# Antibody contacts with a UPF0033 domain-containing protein

The target, a UPF0033 domain-containing protein from Pyrodictium delaneyi (possibly one domain of it): MAQQGEVVDLRGKICPEPYVRAMKLLEQAPKGSVLRIVMDSWRRVIMLVSAVKALGMKVDVAKHDEKSFLITIEKSVEEKKEKS

The starting antibody Fv: VH: QVQLTESGPGLVAPSQSLSITCTVSGFSLTDDHVHWVRQPPGKGLEWLVVIYDEGVALYNSALKSRLSISKDNSKSQVFLKMNSLQTDDTAMYYCAREDTMEYWGQGTTLTVSS VL: DIELTQSPATLSVTPGDSVSLSCRASQSIRNFLHWYQQKSHESPRLLIKYGNRLESGIPSRFSGSGSGTDFTLSINSVETEDFGMYFCQQNYRLKSTFGGGTKLEIK

Computed backbone of the complex, before any changes:
Amino acid sequence: MAQQGEVVDLRGKICPEPYVRAMKLLEQAPKGSVLRIVMDSWRRVIMLVSAVKALGMKVDVAKHDEKSFLITIEKSVEEKKEKS
Amino acid sequence: QVQLTESGPGLVAPSQSLSITCTVSGFSLTDDHVHWVRQPPGKGLEWLVVIYDEGVALYNSALKSRLSISKDNSKSQVFLKMNSLQTDDTAMYYCAREDTMEYWGQGTTLTVSS
Amino acid sequence: DIELTQSPATLSVTPGDSVSLSCRASQSIRNFLHWYQQKSHESPRLLIKYGNRLESGIPSRFSGSGSGTDFTLSINSVETEDFGMYFCQQNYRLKSTFGGGTKLEIK
Repeated sequence: MAQQGEVVDLRGKICPEPYVRAMKLLEQAPKGSVLRIVMDSWRRVIMLVSAVKALGMKVDVAKHDEKSFLITIEKSVEEKKEKS
Repeated sequence: QVQLTESGPGLVAPSQSLSITCTVSGFSLTDDHVHWVRQPPGKGLEWLVVIYDEGVALYNSALKSRLSISKDNSKSQVFLKMNSLQTDDTAMYYCAREDTMEYWGQGTTLTVSS
Repeated sequence: DIELTQSPATLSVTPGDSVSLSCRASQSIRNFLHWYQQKSHESPRLLIKYGNRLESGIPSRFSGSGSGTDFTLSINSVETEDFGMYFCQQNYRLKSTFGGGTKLEIK
């Protein structure tokens, strides 16, 4: 079932790099949950979307506001692989 | 005071490449992004591509294999290239600023004809 | 890709009539819908952004409404300068798209 739909705001950008933060959130997310991430750099959005698709997960990108994007990721229940 | 001006070759033969330039003033390409939009004679508007302030682009899916975009921030210029031109690429080509496109250039006409 | 369907294709009216132009999206685009006017041999001109925000310098007889999938541009008491093409545009998902346009012409 979808979780609260909490939105994690990664705009602005310092360290750690927003892409790295997003990947850690995805790793830590429960299987079957939905992550909603806001980013303001198209380069980082492309990186994240590519990584999520490579993991076989569903991903959607839409505008959040005039300068930012909302990335919605469904963490697959089949993403039950051994971590490192 | 924001202005965009397109320039290009006017007439090209089929199978050749289009190269057109959008020269901007009144804003910096490091702060805002630029779109290209075309309009065949008597027809509607077709969005082609956007290049973002950090230099990364998003392309119209149907045309992606033939399009490339780049820019030179210091010269305030955006460059559009389209390969393998066909007669149905004949259109007015516009550049516009921002997603809500409040500023447009006056356009440059491309005719693709043998 | 999100398709925008504009209707009618052509609208013939007399100056002074009030009219509504429709733009329908193939999926929800929230309020990321913008309206443009284009007169012969001119570049498009932004009228309304984000569904209902009138752009500076645009006459108040123009207004926009709707959200989600159904949007309307209204012109209260059409003037002779209003004849031309009207396009809607979305920028909600990755790639922007335009509707096919509505021609507003004198009856």

The site comprises helical residues W42, R43 and I46, a strand from D60 to D65, and loop residue E66. Target residues have no prefix, while H: and L: mark the antibody's heavy and light chains, each numbered sequentially. All structures and binding outcomes here are computed predictions, not laboratory measurements. Each round is compared with the baseline, the best design so far.

## The heavy-chain loops

Round 1. H:E54 hydrogen-bonds to S41 and the W42 backbone. What does E to F at position H:54 do?

Result: The substitution is predicted to be harmless, and the baseline stays. The ring lies against W42, R43 and I46, so nonpolar contact may offset the lost hydrogen bonds. H:L58 also loses its contact with W42.

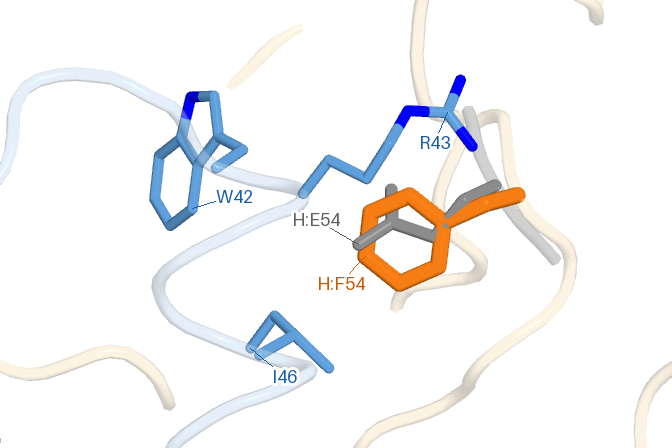
E to F at position H:54, with the old binder overlaid on the new pose, the old side chain gray, the new one orange, and target W42, R43 and I46 blue. Throughout, dashed lines are the polar contacts of just the one model drawn; the text follows the consensus of the predictions, so the two can differ.

Round 2. H:L58 rests against W42. How does L to I at position H:58 fare?

Result: It ties in silico and is not kept. Isoleucine also meets W42, which suggests that either branching pattern fits.

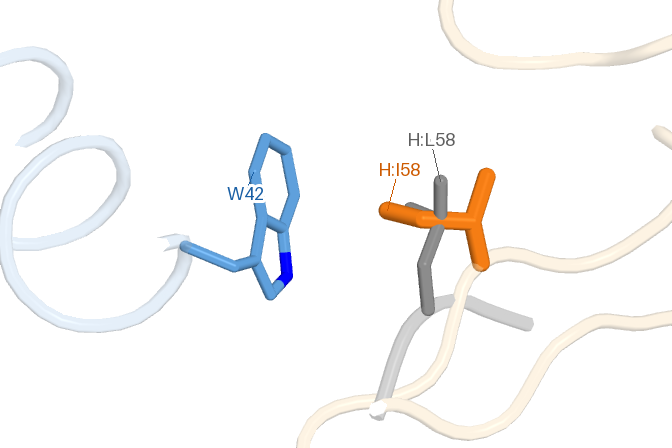
L to I at position H:58, beside W42.

Round 3. H:E102 has no stable target contact. Does E to D at position H:102 matter?

Result: The change is predicted to be harmless but is not adopted. Aspartate preserves the charge and likewise makes no lasting contact.

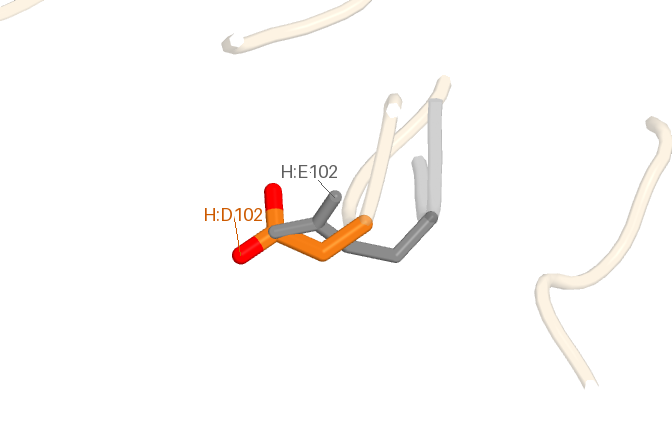
E to D at position H:102, with no target residue close enough to draw.

Round 4. What follows from E to G at position H:54, removing the side chain that bonds to S41 and W42?

Result: The variant roughly matches the baseline in silico and is set aside. Glycine only grazes R43, so the glutamate's hydrogen bonds appear dispensable.

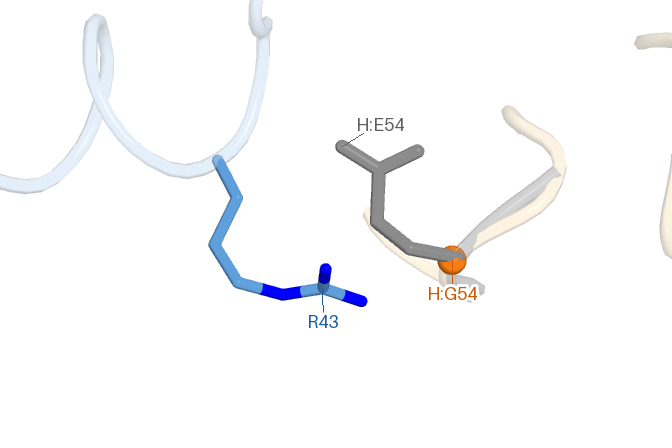
E to G at position H:54 near R43, with the old binder overlaid on the new pose.

## The light chain along the strand

Round 5. H:D32 has no stable contact, L:R30 brushes K63 and H64, and L:L94 sits against W42 and V61. What happens with D to L at position H:32, R to L at position L:30 and L to F at position L:94?

Result: The combination underperforms in silico and is dropped. Neither new leucine engages the target, while L:F94 keeps both partners. These contacts do not explain the decline.

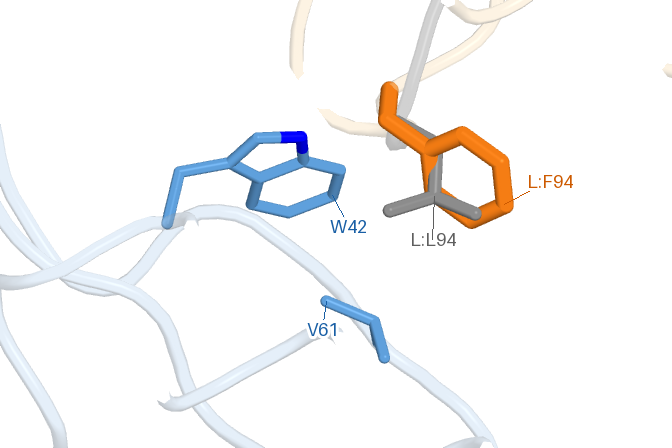
L to F at position L:94, beside W42 and V61.

Round 6. What does R to P at position L:30 do, given arginine's faint contact with K63 and H64?

Result: Proline is predicted to be harmless, and the baseline is unchanged. The contact disappears, suggesting that it contributes little in this design.

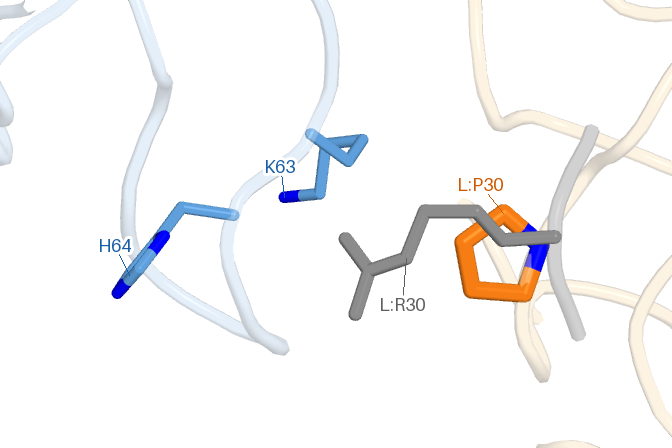
R to P at position L:30, near K63 and H64.

Round 7. L:N31 makes no lasting target contact. How does N to Y at position L:31 compare?

Result: It outperforms the baseline in silico and is carried forward. Tyrosine lightly touches H64, D65 and E66. Its longer reach may extend the interface to the strand's end, though such faint contacts make that explanation tentative.

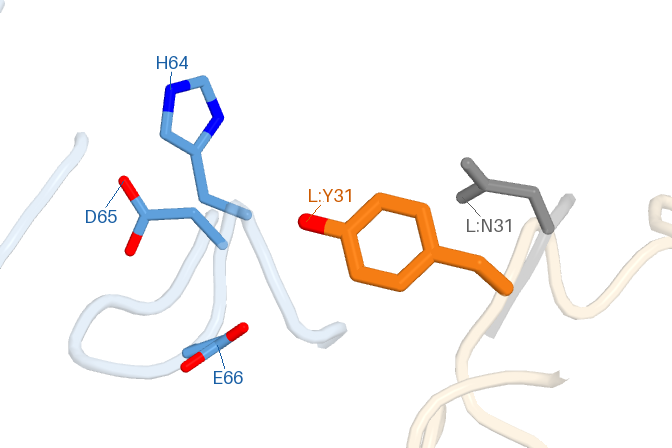
N to Y at position L:31, near H64, D65 and E66.

## The helix and the surroundings of K63

Round 8. In the new baseline, H:E54 lies against R43 and forms a salt bridge with it. What does E to F at position H:54 do here?

Result: Again it is predicted to be harmless and is not retained. Phenylalanine meets W42, R43 and I46, apparently an even trade of charge pairing for packing.

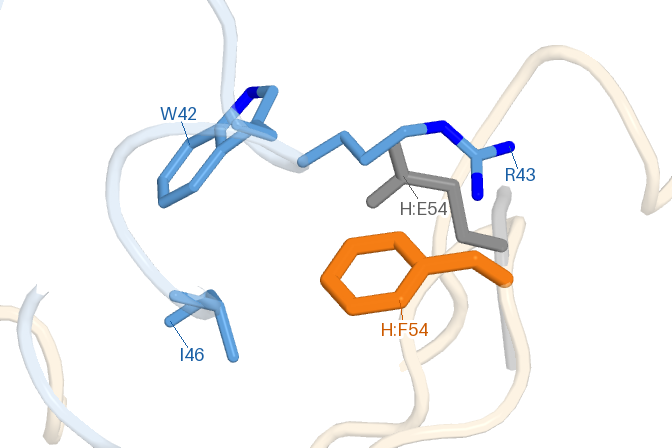
E to F at position H:54, beside W42, R43 and I46.

Round 9. L:F32 rests on K63 and D65. What is the effect of F to W at position L:32?

Result: Tryptophan is predicted to be harmful, so phenylalanine stays. The partners are unchanged and offer no clear explanation, although the larger ring may fit less comfortably.

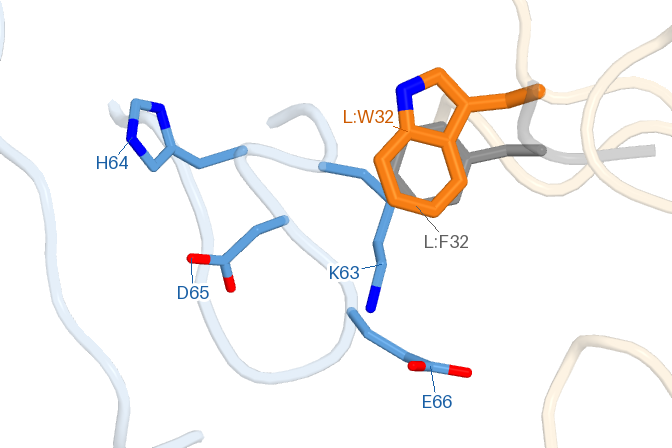
F to W at position L:32, beside K63, H64, D65 and E66.

Round 10. H:H33 has no stable contact, whereas L:F32 meets K63 and D65. What comes of H to Y at position H:33 with F to K at position L:32?

Result: The pair underperforms by a wide margin in silico and is discarded. No reliable binding pose emerges. Replacing a ring with a positive charge beside K63 could be costly, but the heavy-chain substitution may also contribute.

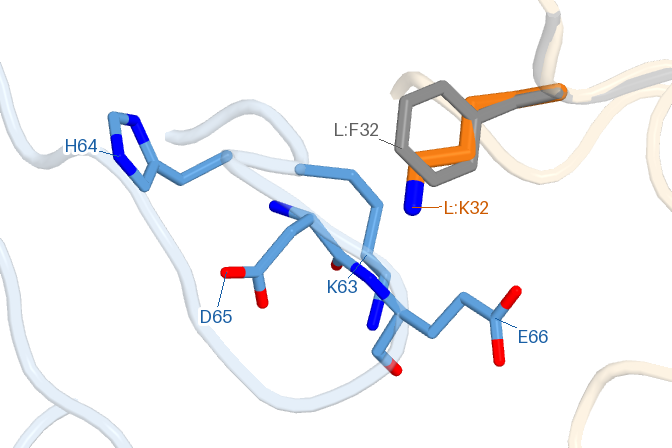
F to K at position L:32 near K63 through E66, with the variant overlaid on the earlier design's pose.

Round 11. H:D99, paired with K63 at the start, has no stable contact in this baseline, and L:L94 touches W42 and V61. What about D to E at position H:99 with L to M at position L:94?

Result: Together they are predicted to be harmless, and neither is kept. The longer glutamate forms a salt bridge with K63, while methionine preserves leucine's contacts. An added salt bridge evidently need not improve a design overall.

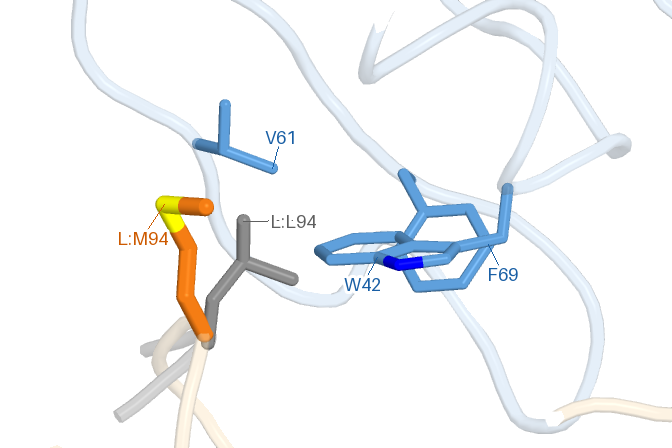
L to M at position L:94, near W42, V61 and F69.

Round 12. H:D99 lacks a steady partner, and L:Y31 skims H64, D65 and E66. L:Y92 lies against A62 and K63, with a backbone-to-backbone hydrogen bond to K63. How do D to R at position H:99, Y to A at position L:31 and Y to W at position L:92 fare together?

Result: The set is predicted to be very harmful and is rejected. The antibody cannot be placed with confidence, so its contacts are unknown. Repulsion from K63, loss of the L:31 ring and crowding at L:92 are all possible causes.

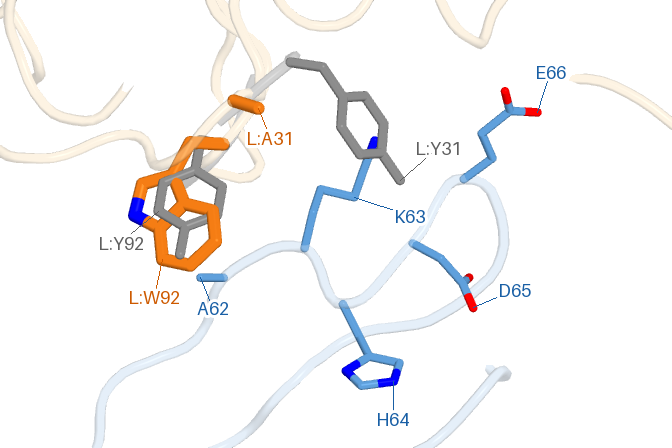
Y to W at position L:92 and Y to A at position L:31, beside A62 through E66.

## The strand from D60 to H64

Round 13. L:R93 forms a salt bridge with D60 and touches A62, while H:L58 and L:K95 have no stable contact in this baseline. What follows from L to I at position H:58, R to K at position L:93 and K to P at position L:95?

Result: The trio outperforms in silico and becomes the baseline. L:K93 keeps both interactions, H:I58 and L:P95 make no steady contact, and L:L94 loses touch with V61. The contacts leave the gain unexplained. Proline might stiffen the loop, but no single substitution can be credited.

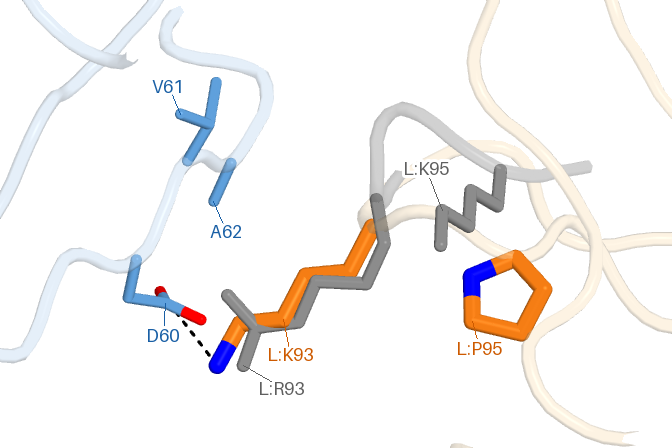
R to K at position L:93 and K to P at position L:95, with D60, V61 and A62.

Round 14. L:R30 now hydrogen-bonds to the backbone of K63 and H64. What does R to N at position L:30 do?

Result: Asparagine underperforms in silico, so arginine remains. The shorter side chain makes no lasting contact, although L:F32 gains one with H64. The lost hydrogen bonds probably matter; when proline was tolerated here, arginine was only brushing the target.

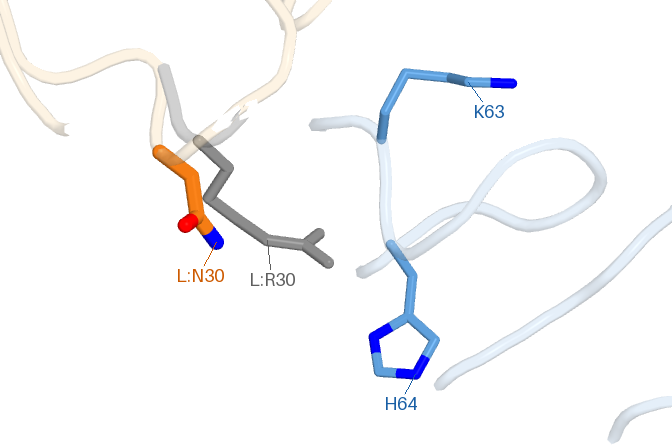
R to N at position L:30, near K63 and H64.

## The helical patch and the strand's ends

Round 15. H:Y52 rests on W42, and H:E54 contacts R43 through packing and a salt bridge. What happens with Y to F at position H:52 and E to F at position H:54?

Result: The pair is predicted to be helpful and joins the baseline. H:F52 meets both W42 and I46, while H:F54 covers W42, R43 and I46. The rings plausibly form a continuous nonpolar surface against the helix. H:F54 alone made no difference in earlier baselines, so the gain could come from H:F52, the pairing or the changed background.

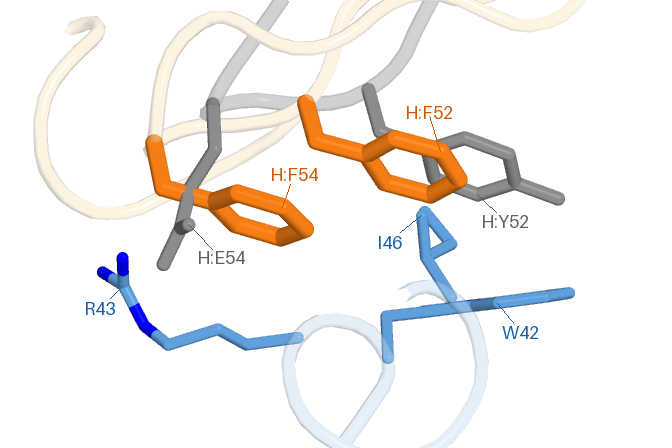
Y to F at position H:52 and E to F at position H:54, beside W42, R43 and I46.

Round 16. L:Y31 grazes H64, D65 and E66, while L:K93 pairs with D60 and touches A62. How do Y to H at position L:31 and K to Y at position L:93 compare?

Result: The variant underperforms severely in silico and is not kept. L:H31 has no stable contact, L:Y93 retains A62 but loses the salt bridge, and H:V56 loses contact with I46. Removing the positive charge beside D60 is a plausible cause, though the two substitutions are not tested separately.

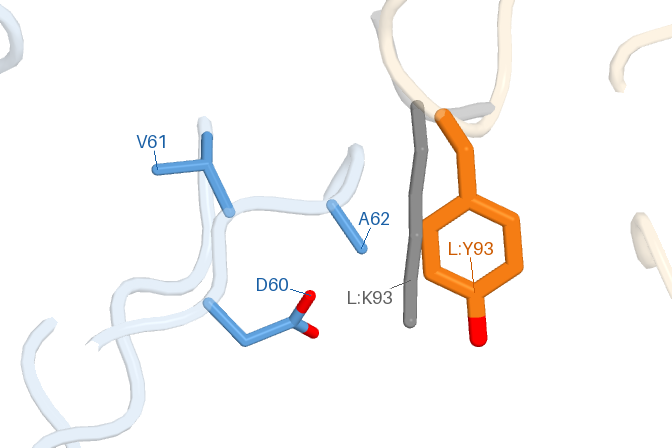
K to Y at position L:93, beside D60, V61 and A62.

## The whole interface

The best design comes from round 15 and far outperforms the start in silico: VH: QVQLTESGPGLVAPSQSLSITCTVSGFSLTDDHVHWVRQPPGKGLEWLVVIFDFGVAIYNSALKSRLSISKDNSKSQVFLKMNSLQTDDTAMYYCAREDTMEYWGQGTTLTVSS VL: DIELTQSPATLSVTPGDSVSLSCRASQSIRYFLHWYQQKSHESPRLLIKYGNRLESGIPSRFSGSGSGTDFTLSINSVETEDFGMYFCQQNYKLPSTFGGGTKLEIK

Its new residues are H:F52, H:F54, H:I58, L:Y31, L:K93 and L:P95, and its interface is predicted with confidence.

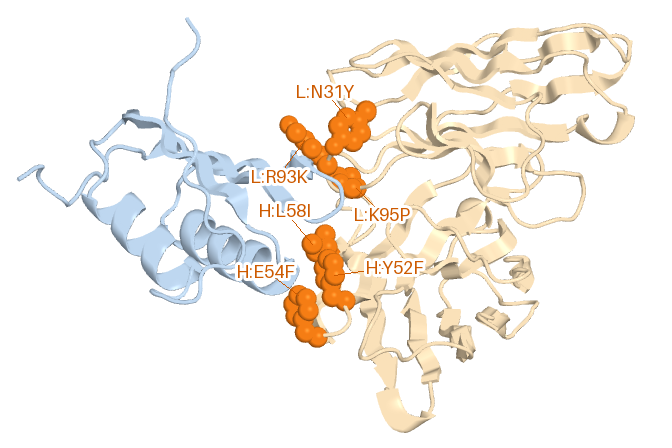
The final complex, with the target pale blue, the binder pale orange and side chains that differ from the start as orange spheres.

At the helix, the predictions favor a nonpolar covering. H:F52 and H:F54 together lie over W42, R43 and I46, while H:V56 and H:I58 meet I46 and L:L94 meets W42.

Along the strand, they favor aromatic packing flanked by positive charges. L:F32 rests on K63 and D65, L:Y92 meets A62 and K63 and adds a backbone hydrogen bond, and L:Y31 reaches the edge of the site. Lysine or arginine at L:93 pairs with D60, and L:R30 bonds to the backbone of K63 and H64. L:Y50 and L:R53 engage E66, though neither is varied.

The predictions argue against tryptophan at L:32 and against shortening L:R30 once it bonds to the strand. Less certainly, because these changes come only in combinations, they disfavor lysine at L:32, arginine at H:99, bulkier residues at L:92 or L:94, and losing either the tyrosine at L:31 or the positive charge facing D60.